User: The target is an HD domain-containing protein from Sharpea.

Target sequence: MQKARVAFKDYVGHYDVHVDEIRLKIVHTYEVIKLTDYICDKRHIKGDDKALGELIALLHDIGRFEQFVRYGSYIDYQTIDHAQLGSDILFKDGLIRSFVEDDQYDDIIRHAIEQH

Starting minibinder: DDDDDDDDADDAAEAFLQSEDFFLLSEFFLFLDVAFLRFLERNRNSKRSSEALAREYRKFMSSEAMLREIDRFLDRVDEELASQ

The predicted pose of the binder on its target:
């Protein structure tokens, strides 16, 4: 999980964090991870399942940054499907390896990102 | 060996996407995305700096009120699952 957080910070560092929509989505991502931890504890989800859920939380909106830069809006039907864009960013160019070295869960992660 | 592994991985991914855990996560991310979009809309004409807005958002998302909303969300999911 620490490698993934470093990779996320590095990735979003390519965007202008002085733009409200960018900065707020970065904060949102970290808060979602914290709240995912909260619901996992409530549901007694532990170990690798919890780690996978938190990784998916970190990555679920990864396409939002490029979506906003390209279109100036987070509204999918007016712009692009951010879930598919996020999947392409992670898997088409292989960026997923900077987040996680083990490819064991790649298909699960890819489908979860595409379908969220 | 590799060909079989690829097919098995796709089947496992499809099983995960149908799981109750993925349903919970998907609904949860949508629930929180609604909260994000409402916050963004409410503050669209704000004169506050980007940093100040970010601090306000972090405070909002970590508040006791947000945790109560999440507990209510979890209760709704539990009621849905119990009705099966």
């Amino acid at each position: 999980m620490q490698k993934a957080r470093v990779a996320f910070k590095d990735y979003v560092g390519h965007y202008d964090v002085h733009v409200d929509e960018i900065r707020l989505k970065i904060v949102h991502t970290y808060e979602v991870i914290k709240l995912t931890d909260y619901i996992c504890d409530k549901r007694h989800i532990k170990g690798d399942d919890k780690a996978l859920g938190e990784l998916i939380a970190l990555l679920h909106d990864i396409g939002r940054f490029e979506q906003f830069v390209r279109y100036g809006s987070y509204i999918d039907y007016q712009t692009i499907d951010h879930a598919q864009l996020g999947s392409d960013i992670l898997f088409k160019d292989g960026l997923i390896r900077s987040f996680v070295e083990d490819d064991q869960y790649d298909d699960i992660i890819r489908h979860a990102i595409e379908q969220h | 060996d590799d060909d079989d592994d690829d097919d098995d991985a796709d089947d496992a991914a499809e099983a995960f996407l149908q799981s109750e855990d993925f349903f919970l996560l998907s609904e949860f991310f949508l629930f929180l995305d609604v909260a994000f979009l409402r916050f963004l809309e409410r503050n669209r004409n704000s004169k506050r700096s980007s940093e100040a807005l970010a601090r306000e958002y972090r405070k909002f998302m970590s508040s006791e009120a947000m945790l109560r909303e999440i507990d209510r969300f979890l209760d709704r999911v539990d009621e849905e699952l119990a009705s099966q």

All structures and binding effects here are computed, not measured.

In round 1, what do the binder mutations p.Ala9Lys and p.Phe36Tyr do?

Model: Computed binding stays about level, so the starting design remains the baseline. Tyr36 keeps the old ring's contacts with target Leu24, Lys25 and His28, loses Tyr74 and hydrogen-bonds to Glu21. Binder Asp33 loses its salt bridges, possibly offsetting that bond. Position 9 has no steady target contact either way.

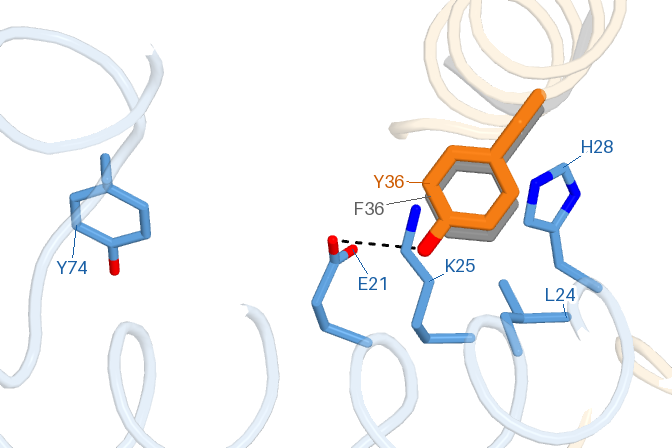
p.Phe36Tyr near target Glu21, Leu24, Lys25 and His28, with the old side chain gray, the new orange and target residues blue. Dashes in these pictures mark polar contacts in a single prediction; a bond that most other predictions lack is treated as absent in the text.

User: Round 2: p.Leu40Met and p.Asp78Leu?

Model: The design ranks about the same, and neither is kept. Met40 still meets target Glu21 but exchanges Tyr74 for Leu24. Uncharged Leu78 rests against target Arg43, where aspartate forms a salt bridge.

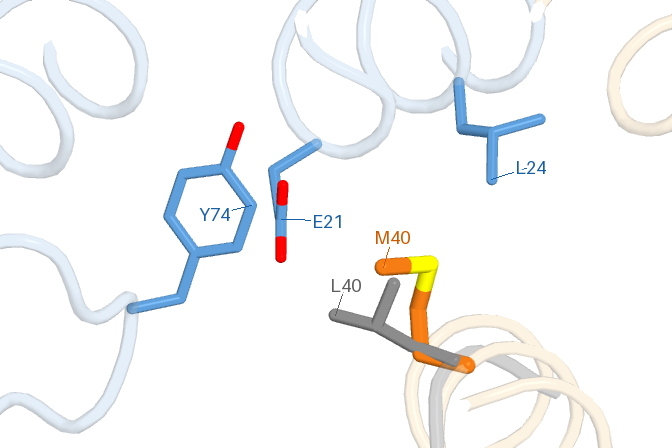
p.Leu40Met with target Glu21, Leu24 and Tyr74.

User: What about p.Ala54Trp and p.Asp78Trp in round 3?

Model: This is a poorer predicted binder, so the baseline stands. Trp54 extends from target Arg23 to Val27, while Trp78 touches target Arg43 without the salt bridge. Round 2 tolerates losing that bridge, so the bulky rings may be the difficulty.

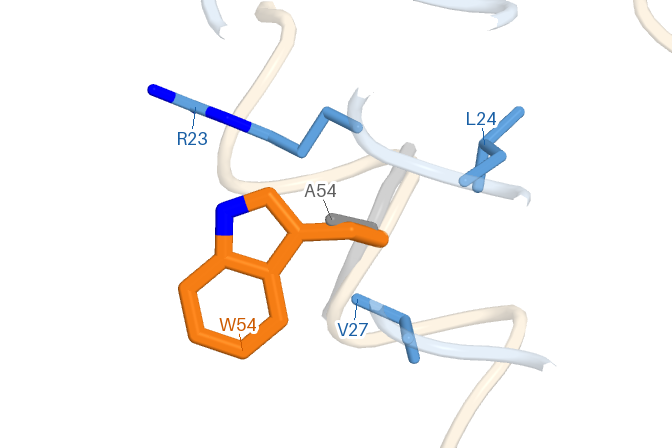
p.Ala54Trp with target Arg23, Leu24 and Val27.

User: Round 4 brings p.Phe36His and p.Ser50Thr. What happens?

Model: The modelled interface improves, and both enter the baseline. His36 loses target Tyr74 but keeps Leu24, Lys25 and His28, partly polar surroundings that may suit its ring. Thr50 retains serine's hydrogen bond to target Asp20, now touches Arg23 without bonding, and nestles against His18, hydrogen-bonding to its backbone. Threonine's extra methyl may tighten the fit, though either mutation could account for the gain.

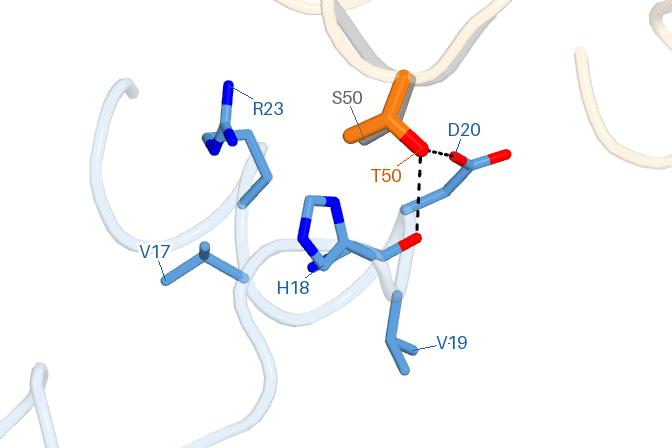
p.Ser50Thr with target His18, Asp20 and Arg23.

User: Round 5: p.Leu37Gln and p.Leu53Tyr?

Model: Computed binding goes down, and both are dropped. Leu37 lies against target Tyr74, which the more polar glutamine only grazes. Tyr53 meets target Asp20 and Leu24 just as leucine does, so its added bulk finds no new partner.

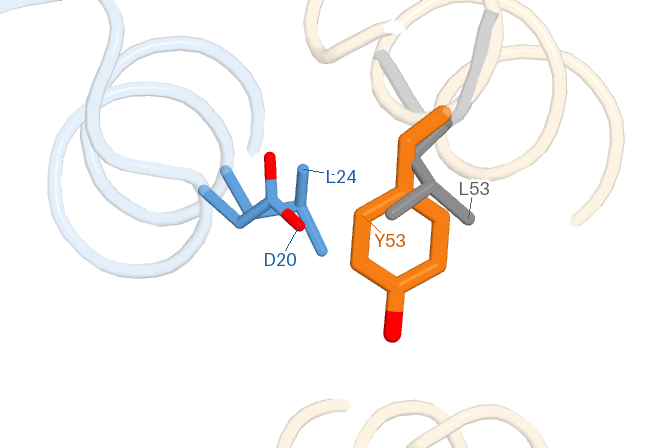
p.Leu53Tyr with target Asp20 and Leu24.

User: How do p.Leu17Gln and p.Phe28Leu fare in round 6?

Model: They score about level with the baseline, which stays. Gln17 gains a hydrogen bond to target His111 but loses Ala112. The smaller Leu28 keeps target Ile39 and gives up Leu35. Gains and losses may cancel.

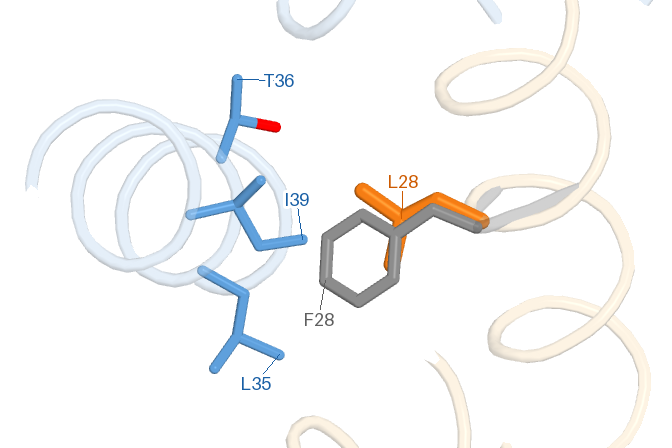
p.Phe28Leu with target Leu35, Thr36 and Ile39.

User: Round 7: p.Ala9Pro and p.Asp10Ala?

Model: Predicted binding is essentially unchanged, and neither is kept. Ala10 removes a negative charge near target Asp107, which both new residues merely brush. That repulsion seems to cost little, unless proline masks a benefit.

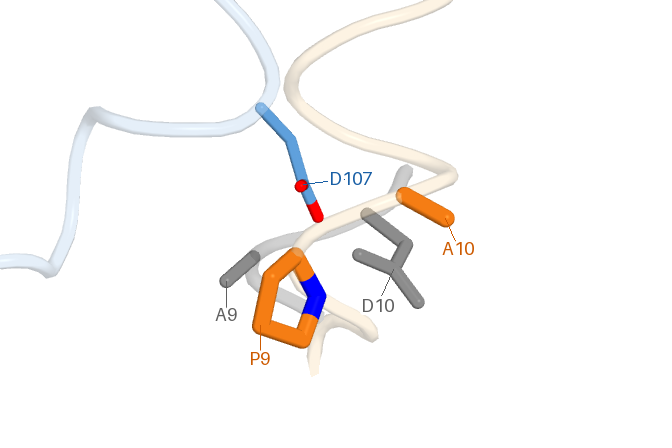
p.Asp10Ala and p.Ala9Pro with target Asp107.

User: And p.Ala9Pro with p.Ile70Val in round 8?

Model: The pair ranks alongside the baseline and is set aside. Here Pro9 does settle against target Asp107, where alanine has no steady contact. Val70, a carbon smaller than isoleucine, holds target Tyr38 but no longer reaches Leu35.

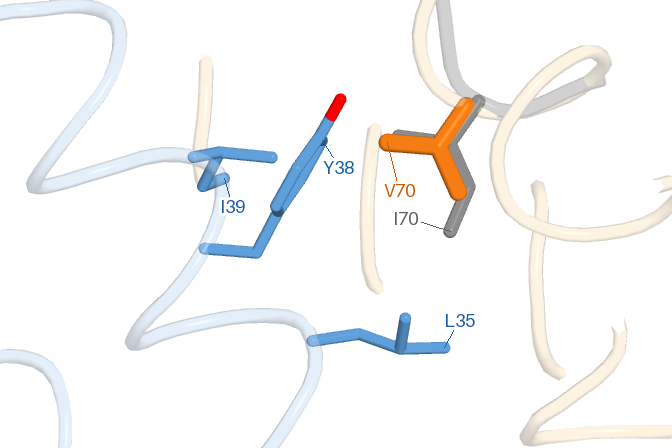
p.Ile70Val with target Leu35, Tyr38 and Ile39.

User: Round 9: p.His36Ser and p.Thr50Leu?

Model: The modelled interface deteriorates sharply, so His36 and Thr50 stay. Little Ser36 loses target Leu24 and Lys25 and hardly reaches His28. Leu50 still touches target His18, Asp20 and Arg23, but has no hydroxyl for threonine's hydrogen bonds. Both losses plausibly contribute.

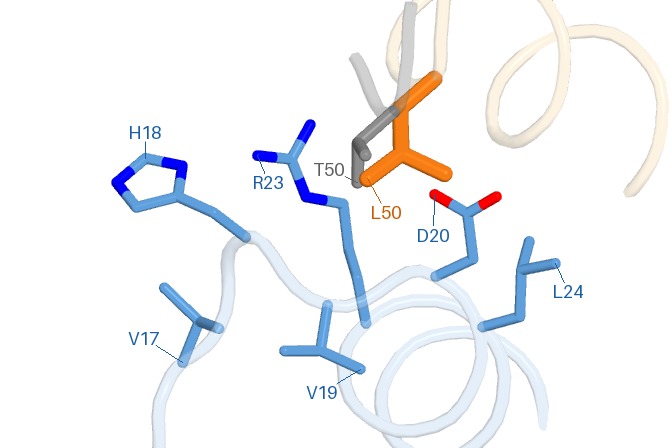
p.Thr50Leu with target His18, Asp20 and Arg23.

User: What comes of p.Ala13Val and p.Asp21Tyr in round 10?

Model: This is a better predicted binder and becomes the baseline. Val13 adds target His111 to alanine's contacts with Asp107 and Ile108. Tyr21 removes a negative charge beside target Asp49, lies against that residue and hydrogen-bonds to its backbone, while keeping Ile45 and adding Cys40. Less repulsion and fuller packing are likely reasons, but the mutations' shares cannot be separated.

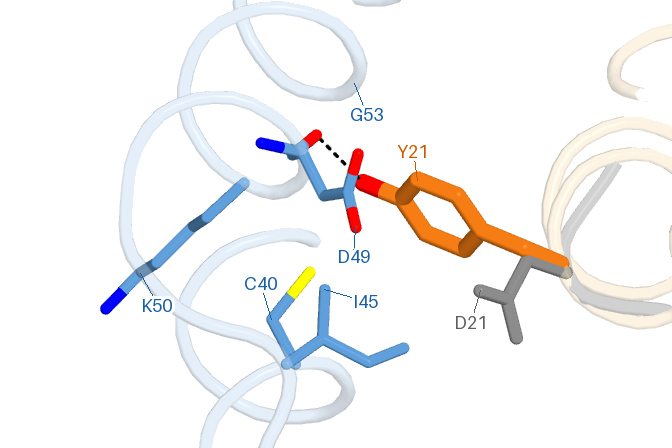
p.Asp21Tyr with target Cys40, Ile45 and Asp49.

User: Round 11: p.Leu24Tyr and p.Leu40His?

Model: The design scores far below the baseline and is discarded. Binder Tyr24 gives up leucine's hydrophobic contact with target Ile39 and only skims Arg43. His40 leaves target Leu24 and Tyr74 for Glu21. Lost nonpolar packing at either site could explain the fall.

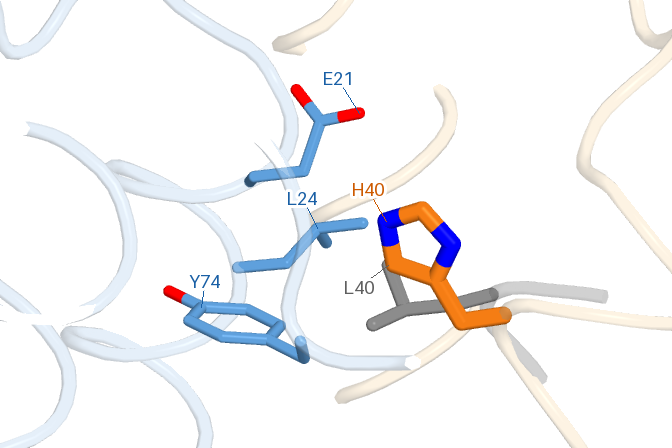
p.Leu40His with target Glu21, Leu24 and Tyr74.

User: How about p.Leu24Arg and p.Leu32Val in round 12?

Model: They rank lower, and neither is kept. Binder Arg24 loses target Ile39 and finds no stable partner. Shortening binder position 32 shifts its contact from target Val32 and Leu35 to His28, probably leaving that hydrophobic patch less well covered.

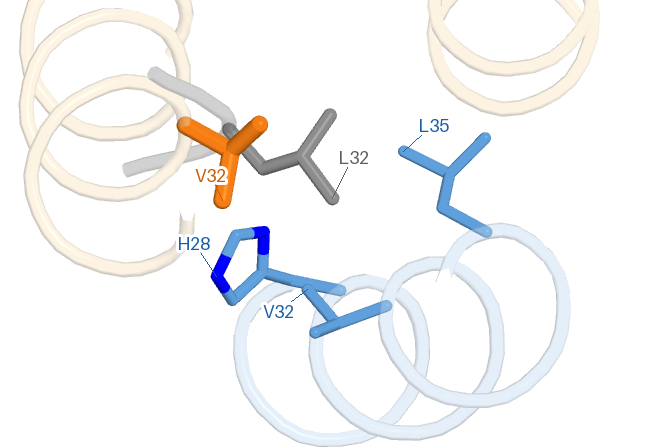
p.Leu32Val with target His28, Val32 and Leu35.

User: Round 13: p.Leu24Arg with p.Arg58Ala?

Model: Computed binding goes down steeply, and the baseline holds. Arg24 again loses target Ile39. Position 58 only grazes target Val27 and Glu31 as either residue, so its contacts do not explain why this fall exceeds the previous one.

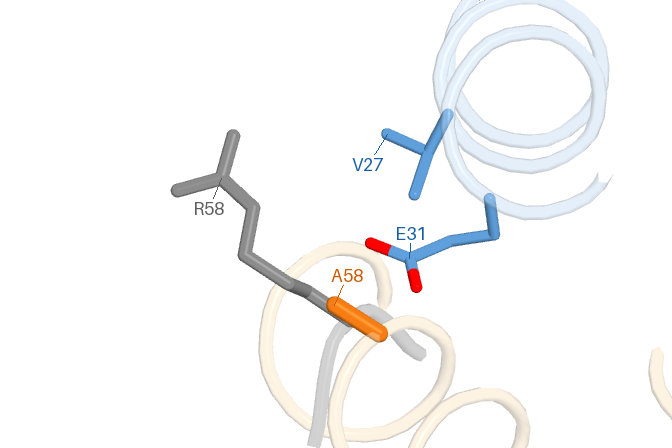
p.Arg58Ala with target Val27 and Glu31.

User: What do p.Phe22Tyr and p.Leu67Ile do in round 14?

Model: They give a comparable predicted binder and are not adopted. Tyr22 keeps target Ala112 but loses Gln115. Ile67 meets target Tyr38 as leucine does, consistent with a conservative exchange.

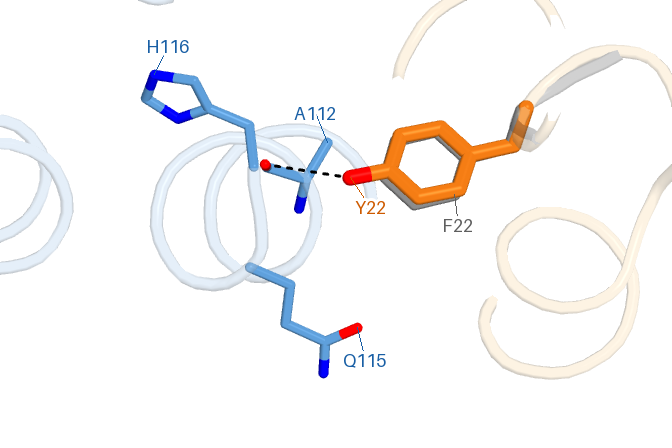
p.Phe22Tyr with target Ala112, Gln115 and His116.

User: Round 15: p.Tyr21Arg and p.Leu74Phe?

Model: The design ranks much lower, and both are dropped. Arg21 forms a salt bridge with target Asp49, but loses Cys40 and the bond to Asp49's backbone. Phe74 keeps target Ile39 and touches Arg43, while losing Lys42 and a backbone hydrogen bond to Arg43. The new charge pair apparently cannot make up for the altered fit.

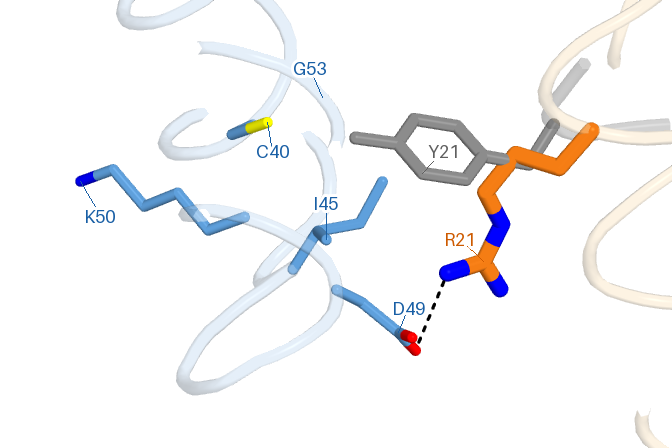
p.Tyr21Arg with target Cys40, Ile45 and Asp49.

User: And p.Leu24Pro with p.Thr50Asn in round 16?

Model: This is a far poorer predicted binder, so the baseline stays. Asn50 preserves the hydrogen bonds to target His18 and Asp20. Pro24 loses target Ile39, and nearby binder Tyr21 loses its hold on target Cys40 and the Asp49 backbone. Proline may distort the binder's second helix, though its effect is not isolated.

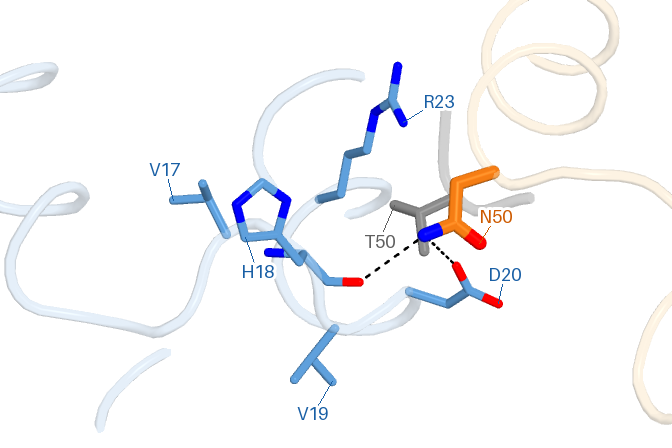
p.Thr50Asn with target His18, Asp20 and Arg23.

User: Round 17: p.Phe22Tyr and p.Asp71Glu?

Model: Computed binding holds about steady, and neither is kept. Tyr22 loses target Gln115 and this time hydrogen-bonds to the Ala112 backbone. The longer Glu71 preserves aspartate's hydrogen bond to target Tyr38 and salt bridge with Lys42, and also leans on that lysine.

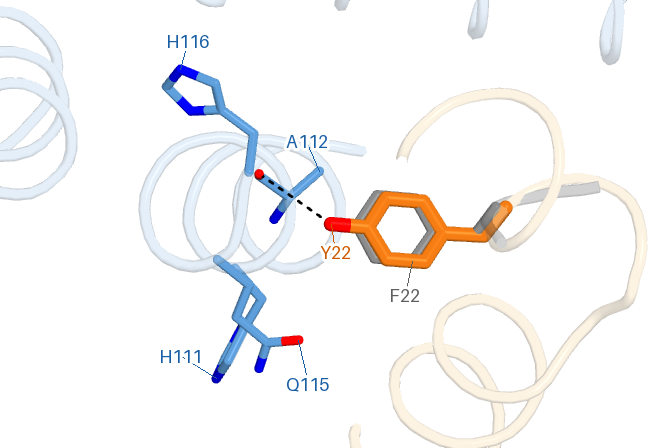
p.Phe22Tyr with target His111, Ala112, Gln115 and His116.

User: Which design is best overall?

Model: The round 10 design, which ranks higher than the start and carries p.Ala13Val, p.Asp21Tyr, p.Phe36His and p.Ser50Thr.

Final sequence: DDDDDDDDADDAVEAFLQSEYFFLLSEFFLFLDVAHLRFLERNRNSKRSTEALAREYRKFMSSEAMLREIDRFLDRVDEELASQ

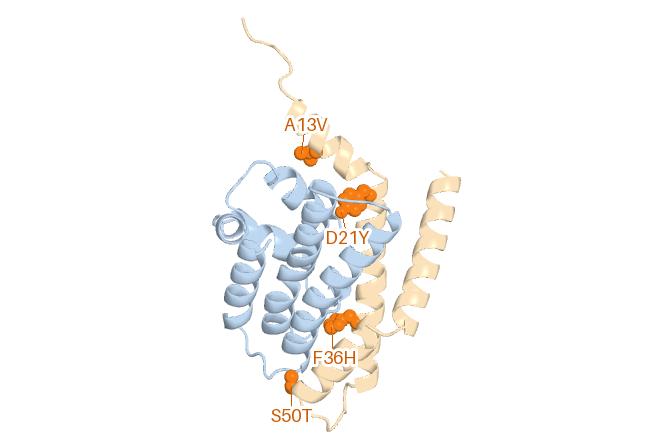
The final complex, with the target pale blue, the binder pale orange and side chains that differ from the start as orange spheres.

User: What does this target want from a binder?

Model: The predictions favor a hydrophobic center, with Leu24, Phe28, Phe29 and Leu32 of the binder's second helix covering target Val32, Leu35, Ile39 and Ile56. Around it, they favor tyrosine at binder position 21 beside target Cys40 and Asp49, a modest nonpolar side chain at 13, a polar ring at 36, and a small hydrogen-bonding residue such as threonine at 50. On the fourth helix, aliphatic residues at 67, 70 and 74 and an acid at 71 suit the surface around target Tyr38 and Lys42.

Because mutations come in pairs, what to avoid is an inference. Every design replacing binder Leu24 ranks lower. So do those shrinking 32, removing the ring at 36 together with the hydroxyl at 50, putting arginine at 21, making 37 or 40 polar, or adding bulky aromatics at 53, 54, 74 or 78. An extra hydrogen bond or salt bridge is no guarantee: the predictions favor polar contacts that leave the hydrophobic center intact.